The target is the tail terminator from Kryptosalinivirus.

Target sequence: MWLEDDPKTLYPNTVAAAMMDLVRDNPEGFAVDFFEQDVIVDGNQILASERVQERPIALFHVESLDAQNVNPEYQKDRIRVRVRLANHNPRHMEQQQQEAIVLAQRVRSRLQGREITPANCSPGVVDVTTAVQEDLNEPQLAVYFFFAEVIVTHNTT

Starting minibinder sequence: MSKRAKRVIKKIRKYLKELYKKWSSGKINKRQYNIGLLEFEGYVNVWYLQKMVENNGGKPSKEDKQIYEQFKKEFKKFLKKRKQ

Here is the predicted structure of the unmutated complex.
């Protein structure tokens, strides 16, 4: 089924999911598809990629976890999520880049300063970095990303 | 290389090859291939972070680091195939 574990059960992904929930409640109505990590490693393809609309996609991937203050009962972690706005429009390449950066700024503004309470964690406040272009060496794919960071304490028992 | 590492690397290769075959055979388009690569990268990265947390207080085991380095090598190859 998976490499070894169901990705939805991994603690770092619960933090990313909490951030995604802040953006899904979208009163500004910007059109962004969110993918869910339903990765199947038994020869089937990524299901989210097969359902993708003709719209930009917001991808929330945990980049790093830096443990601070460890004791037997809980751990304080700084978790960094890479938030990518990916836009693929081979007919309007300049427009796809401008759309990707605009949507990255909108998603970024939805996250900055907001509180999340991931499962089994203390509340944490999201702090975001500047959105920058990511060059994936594919001219038909515009990707802008930023990091969304949070410090949370979770029960390790 | 351990049996576990070979098994996990085999799953990584199988996934990337199947994704590429779907694109090269026309079953998915280039957008779907590109997004599929990004989704899989995110999955493998989280798998690696979880293994680091489980092992040695956030340090990778030699075996898990070996798997991750092989993934990065394979992934770069499939990124380059987008230009064929």
């Amino acid at each position: 089924m998976w490499l070894e574990d169901d990705p939805k059960t991994l603690y770092p992904n619960t933090v990313a999911a909490a951030m995604m929930d802040l953006v899904r409640d979208n009163p500004e109505g910007f059109a962004v598809d969110f993918f869910e990590q339903d990765v199947i490693v038994d020869g089937n393809q990524i299901l989210a990629s097969e359902r993708v609309q003709e719209r930009p996609i917001a991808l929330f991937h945990v980049e790093s976890l830096d443990a601070q203050n460890v004791n037997p009962e809980y751990q304080k972690d700084r978790i960094r999520v890479r938030v990518r706005l990916a836009n693929h429009n081979p007919r309007h390449m300049e427009q796809q880049q401008q759309e990707a950066i605009v949507l990255a700024q909108r998603v970024r503004s939805r996250l900055q300063g907001r509180e999340i309470t991931p499962a089994n964690c203390s509340p944490g406040v999201v702090d975001v970095t500047t959105a920058v272009q990511e060059d994936l060496n594919e001219p038909q794919l515009a990707v802008y990303f930023f990091f969304a960071e949070v410090i949370v304490t979770h029960n390790t028992t | 290389m351990s049996k576990r590492a070979k098994r996990v690397i085999k799953k990584i290769r199988k996934y990337l090859k199947e994704l590429y075959k779907k694109w090269s055979s026309g079953k998915i388009n280039k957008r779907q291939y590109n997004i599929g690569l990004l989704e899989f990268e995110g999955y493998v990265n989280v798998w690696y972070l979880q293994k680091m947390v489980e092992n040695n207080g956030g340090k990778p085991s030699k075996e898990d680091k070996q798997i991750y380095e092989q993934f990065k090598k394979e992934f770069k190859k499939f990124l380059k195939k987008r230009k064929q």

Every structure and binding outcome here comes from prediction, and none from measurement.

Trial 1 pairs E39->T with V46->A, both in the binder's second helix, and scores above the starting design. Threonine rests against target I40, whereas glutamate lay against F35. Valine packed against target L10, N13 and V62, while alanine only grazes L10, P12 and N13. Binder L38, Y43 and L49 gain contacts, so the smaller side chains may let the helix settle, although neither replacement can be credited alone. This design becomes the parent.

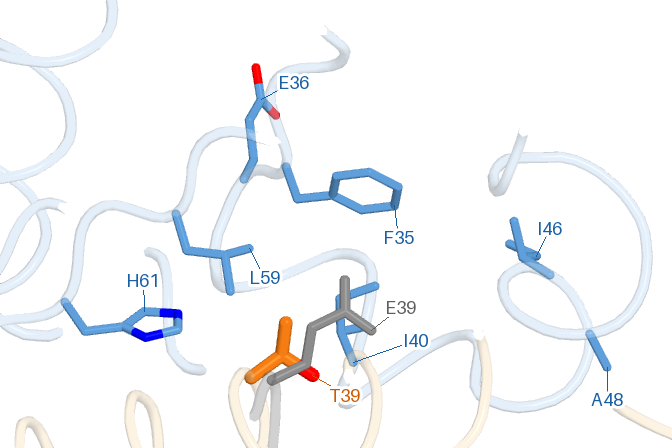
E39->T near target F35 and I40, with the old side chain gray, the new one orange and target residues blue. Throughout, dashed lines are the polar contacts of just the one model drawn; the text follows the consensus of the predictions, so the two can differ.

Trial 2, I28->M with Y43->R, scores below the parent. Methionine gives a binder loop a new contact with target S49. In the second helix, tyrosine lay among target W2, L3, P7, L10 and V41 and hydrogen-bonded to the backbone of L3 and D5. Arginine retains only W2, a loss that probably outweighs the gain in the loop.

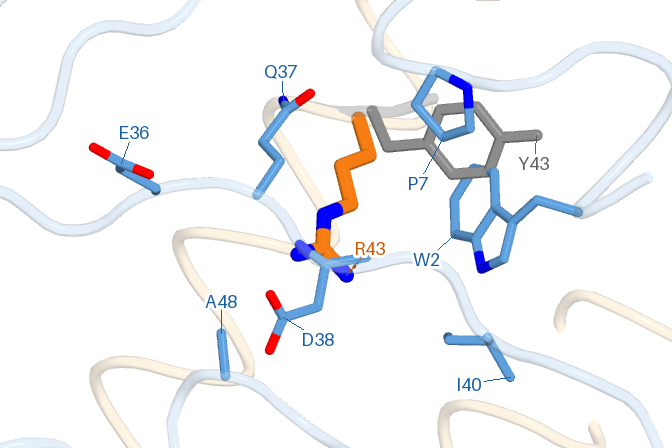
Y43->R beside target W2 and P7.

With Y15->M and N45->M in trial 3, predicted affinity is much lower. Position 15, in the first helix, trades a glancing contact with target I40 for one with V41. In the second helix, M45 packs against target H61 and E63, where asparagine merely brushed V62. The binder shifts, and its Y43 and L49 lose some contacts, suggesting that new packing comes at the expense of the existing fit.

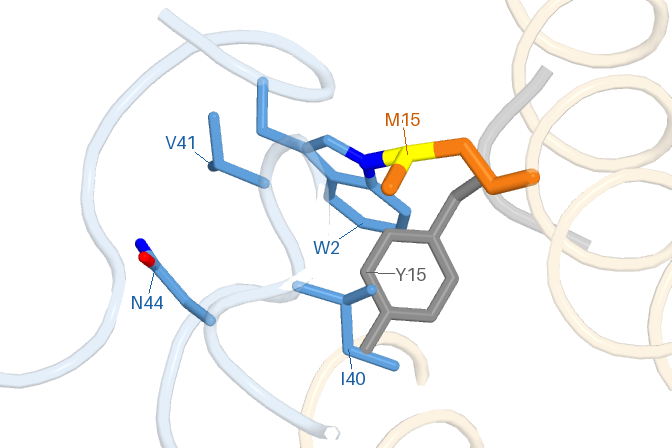
Y15->M with target I40 and V41.

Trial 4 combines R4->H and L49->T and scores far below the parent. R4, in the first helix, formed a salt bridge with target E4, and L49, in the second, covered target V62, S64 and L65. The variant cannot be placed reliably, but a mostly neutral histidine and a short, polar threonine are plausibly poor substitutes in those roles.

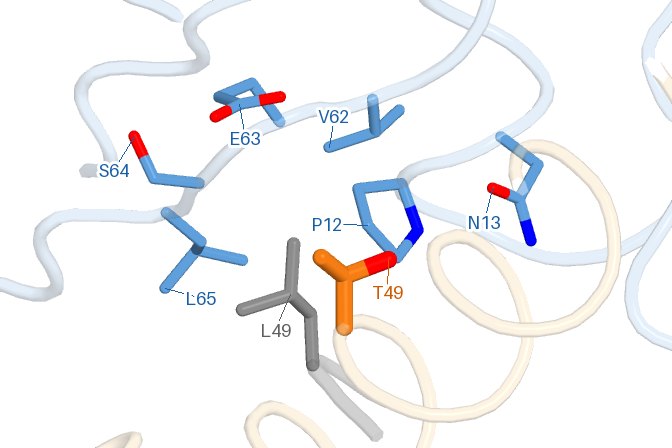
L49->T beside target V62, S64 and L65.

Trial 5 makes the single replacement Q50->L, and predicted affinity is far lower. This second-helix glutamine lay against target L10 and P12 while hydrogen-bonding to the backbone of Y11. Leucine's side chain cannot make that bond, which may be why no dependable binding arrangement emerges.

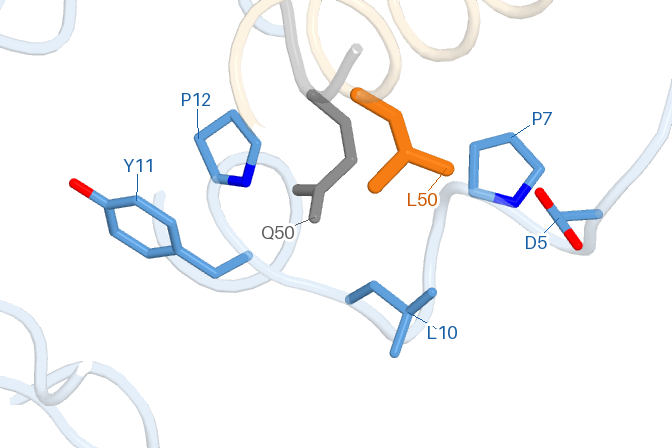
Q50->L near target L10, Y11 and P12.

In trial 6, Q32->E with Q50->S scores far below the parent. The two second-helix glutamines bonded to the target backbone, at L47 and Y11 respectively, and without them the binder's placement is uncertain. Glutamate lacks the amide's hydrogen-bond donor and serine lacks its reach, so either change could be responsible.

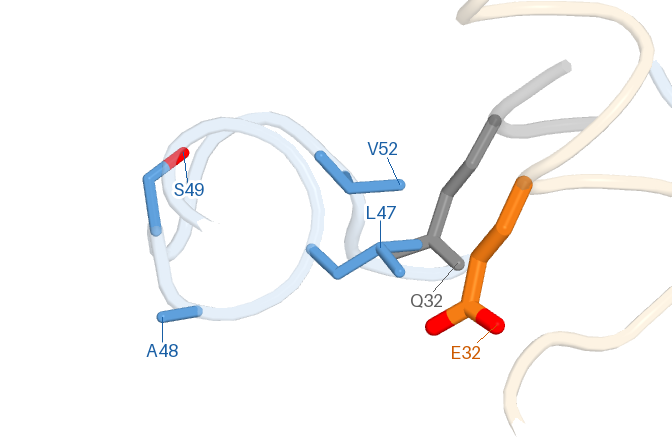
Q32->E with target L47, S49 and V52.

Trial 7 introduces I28->F and I35->F, giving lower predicted affinity. The loop phenylalanine only skims target N44. In the second helix, the ring at 35 keeps isoleucine's contact with target I57 and adds V52 and A86, while binder L38 loses target R84. The added bulk may disturb neighbouring packing, but the contacts offer no clear explanation.

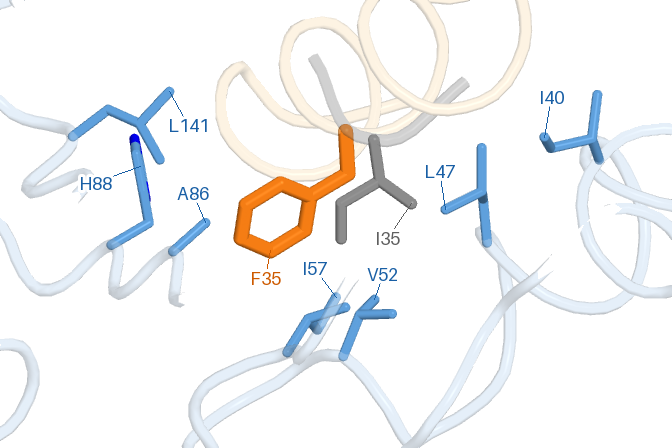
I35->F among target V52, I57 and A86.

The pair I12->R and Y43->R, in trial 8, scores far below the parent. Both original residues, one in each of the first two helices, packed against target L3. The variant's contacts are uncertain, but two positive charges seem ill suited to the surroundings of that leucine.

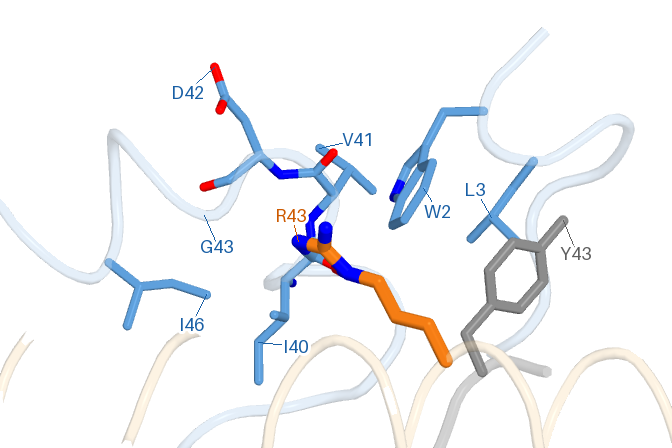
Y43->R near target W2, L3 and V41.

Predicted affinity is lower for V44->I in trial 9. The extra carbon turns a faint contact between the second helix and target L3 into fuller packing, and binder Y15 gains target W2. These apparent gains do not account for the result.

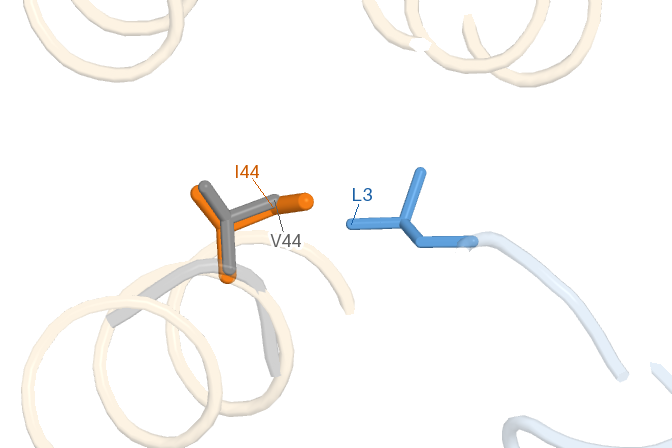
V44->I beside target L3.

Trial 10 joins I12->T to L38->H and scores far below the parent. I12 lay against target L3, and L38, in the second helix, against target L59, R84 and L136. Both replacements put polar groups where hydrocarbon sat, a possible reason the binder finds no well-defined position.

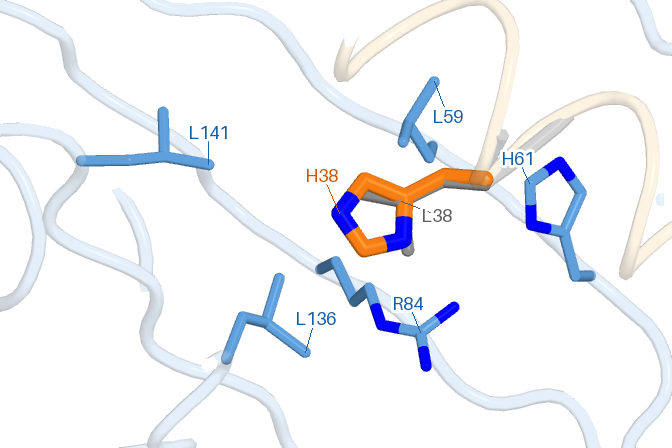
L38->H, laid onto the parent's pose, with target L59, R84 and L136.

For T39->K with Q50->R, trial 11, predicted affinity is much lower. Lysine contacts target F35 in place of I40. Arginine preserves the contact with target L10 and the backbone bond to Y11 but gives up P12. In the first helix, binder V8 loses target L3 and E4, and binder K11 loses its bond to L3. The cost may therefore be spread across the interface, despite some new contacts elsewhere.

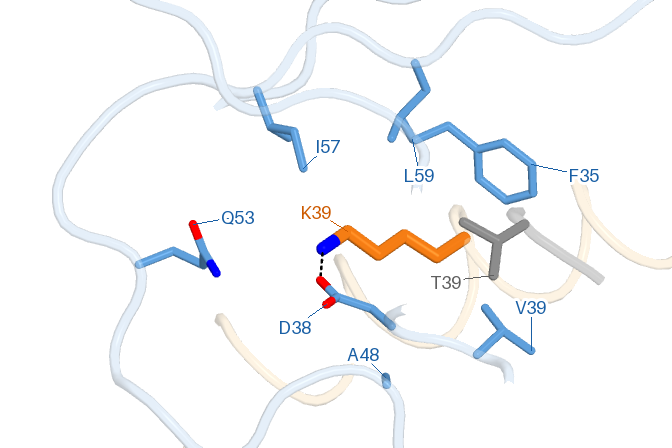
T39->K near target F35 and L59.

Trial 12, E41->I with L49->Q, scores far below the parent. Isoleucine removes the second-helix charge that paired with target R84, and glutamine brings an amide to the patch of target V62, S64 and L65. The modelled complex is too uncertain to show new contacts, though the result agrees with trial 4 in suggesting a nonpolar preference at 49.

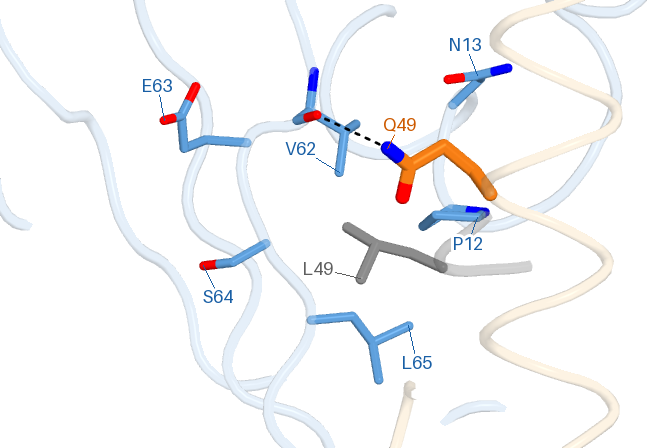
L49->Q with target V62, S64 and L65.

In trial 13, K11->F and Y43->E give far lower predicted affinity. The first-helix lysine hydrogen-bonded to the target backbone at W2 and L3, and the tyrosine at L3 and D5. Phenylalanine has no side-chain donor, and glutamate has no ring to pack with. No trustworthy pose results, perhaps because the hold on the target's N-terminal segment is lost.

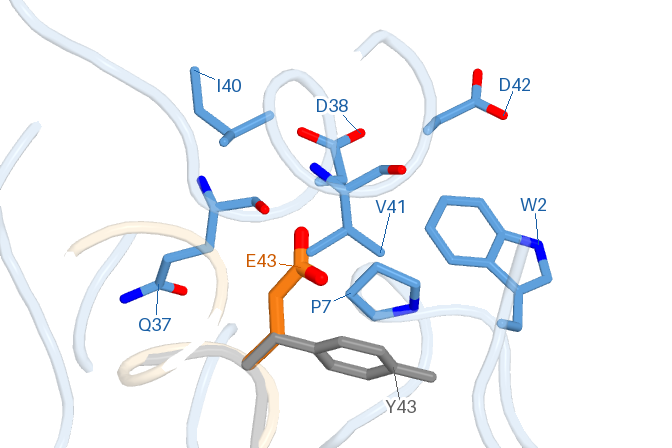
Y43->E, superposed on the parent's pose, near target W2, P7 and V41.

Trial 14 makes the replacement M52->Q and scores above the parent. Near the end of the second helix, methionine hardly reached target L65, whereas glutamine hydrogen-bonds to its backbone. Binder G57 also gains a backbone bond to target Q75. An amide appears to suit this accessible stretch of backbone better than a nonpolar chain does, and Q52 is carried into the new parent.

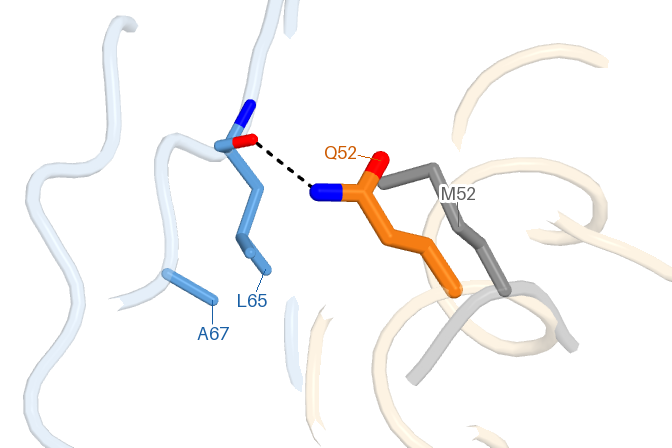
M52->Q beside target L65 and A67.

T39->L, in trial 15, scores far below the parent. Threonine at this stage made only light contact with target V39 and H61, so little packing was there to lose. The variant has no reliable pose; a bulkier, wholly nonpolar branched side chain may fit this partly polar site poorly.

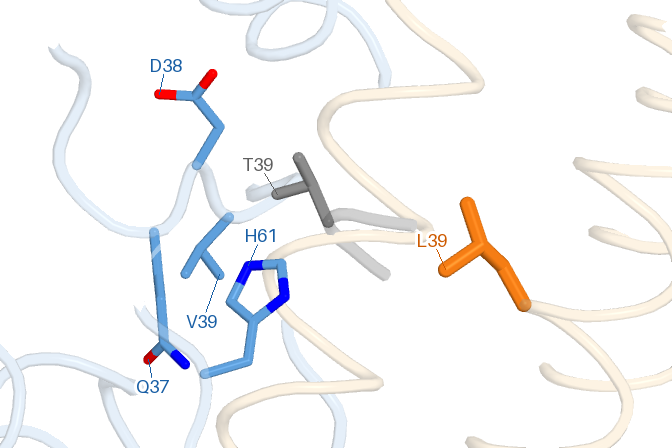
T39->L, laid onto the parent's pose, with target V39 and H61.

Trial 16 brings A46->Y, and predicted affinity is much lower. Tyrosine packs against target N13, which alanine only grazed, but binder Y43 exchanges target L10 for I40, and binder K11 loses its bond to target W2. Together with trial 1, this suggests that a small residue at 46 leaves room for other contacts to form.

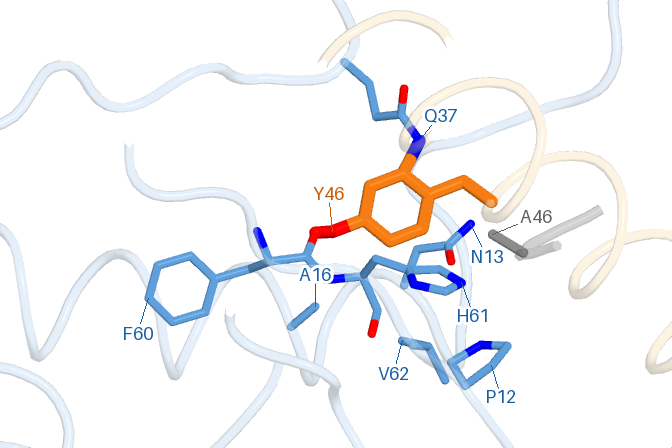
A46->Y near target P12, N13 and V62.

With G57->K, trial 17 scores below the parent. The loop gives up its backbone bond to target Q75, and lysine lies against target V70 instead, while binder L38 gains a backbone bond to target H61. Glycine may allow a loop shape that lysine adopts less readily.

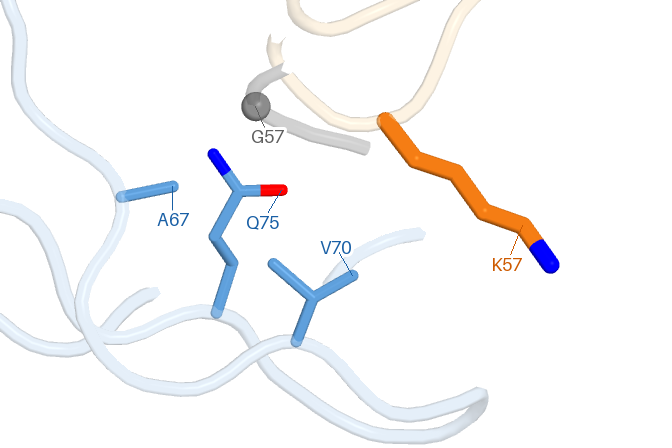
G57->K with target V70 and Q75.

Trial 18 combines R31->F and T39->E, both in the second helix, and predicted affinity is far higher. Phenylalanine gives up arginine's bonds to the backbone of target V52 and Q53, keeps the packing against V52 and H88, and adds N87 and L141. Glutamate, restored at 39, lies along target F35 and L59 and hydrogen-bonds to H61, which threonine scarcely touched. Both changes look favorable, although their contributions cannot be separated, and the bond from binder G57 to target Q75 disappears. Both replacements are kept.

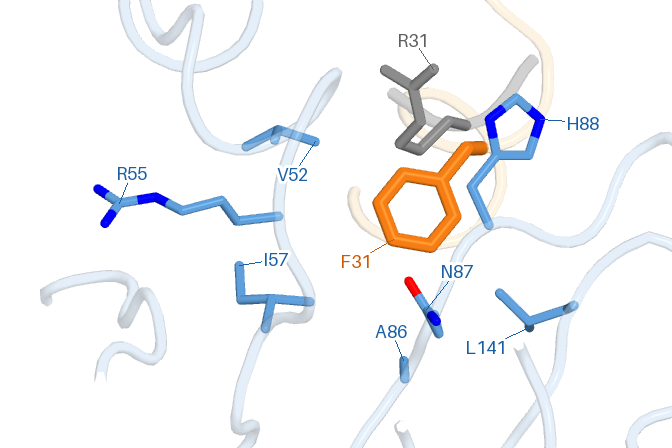
R31->F among target V52, N87, H88 and L141.

This is the best design overall. It scores far above the start and differs from it by R31->F, V46->A and M52->Q. Its interface is confidently predicted, although the Q52 bond of trial 14 is not among its steady contacts.

Final sequence: MSKRAKRVIKKIRKYLKELYKKWSSGKINKFQYNIGLLEFEGYVNAWYLQKQVENNGGKPSKEDKQIYEQFKKEFKKFLKKRKQ

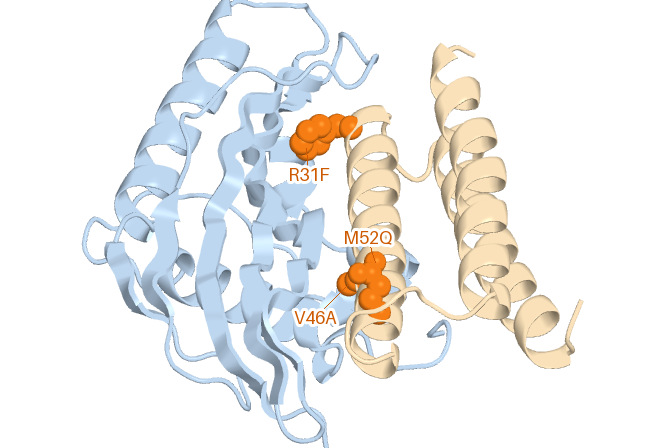
The final complex, with the target pale blue, the binder pale orange and side chains that differ from the start as orange spheres.

The predictions favor a binder whose second helix carries most of the interface. At one end, an aromatic ring at 31 and aliphatic side chains at 35 and 38 cover target V52, I57, L59, L136 and L141, with glutamate at 39 reaching target H61. Farther along, tyrosine at 43 and glutamine at 50 each combine packing with hydrogen bonds to the target backbone. They are best accompanied by a small residue at 46, leucine at 49 and glutamine at 52. From the first helix, R4 and K11 supply a positive charge for target E4 and donors for the backbone of target W2 and L3.

The predictions disfavor added bulk at 44 or 46, leucine at 39 or 50, and lysine at 57. Charged residues at 43 and polar ones at 12, 38 or 49 also appear unfavorable, though that evidence comes only from paired replacements. Extra packing at one position often accompanies lower predicted affinity, so it should be weighed against what the rest of the interface loses.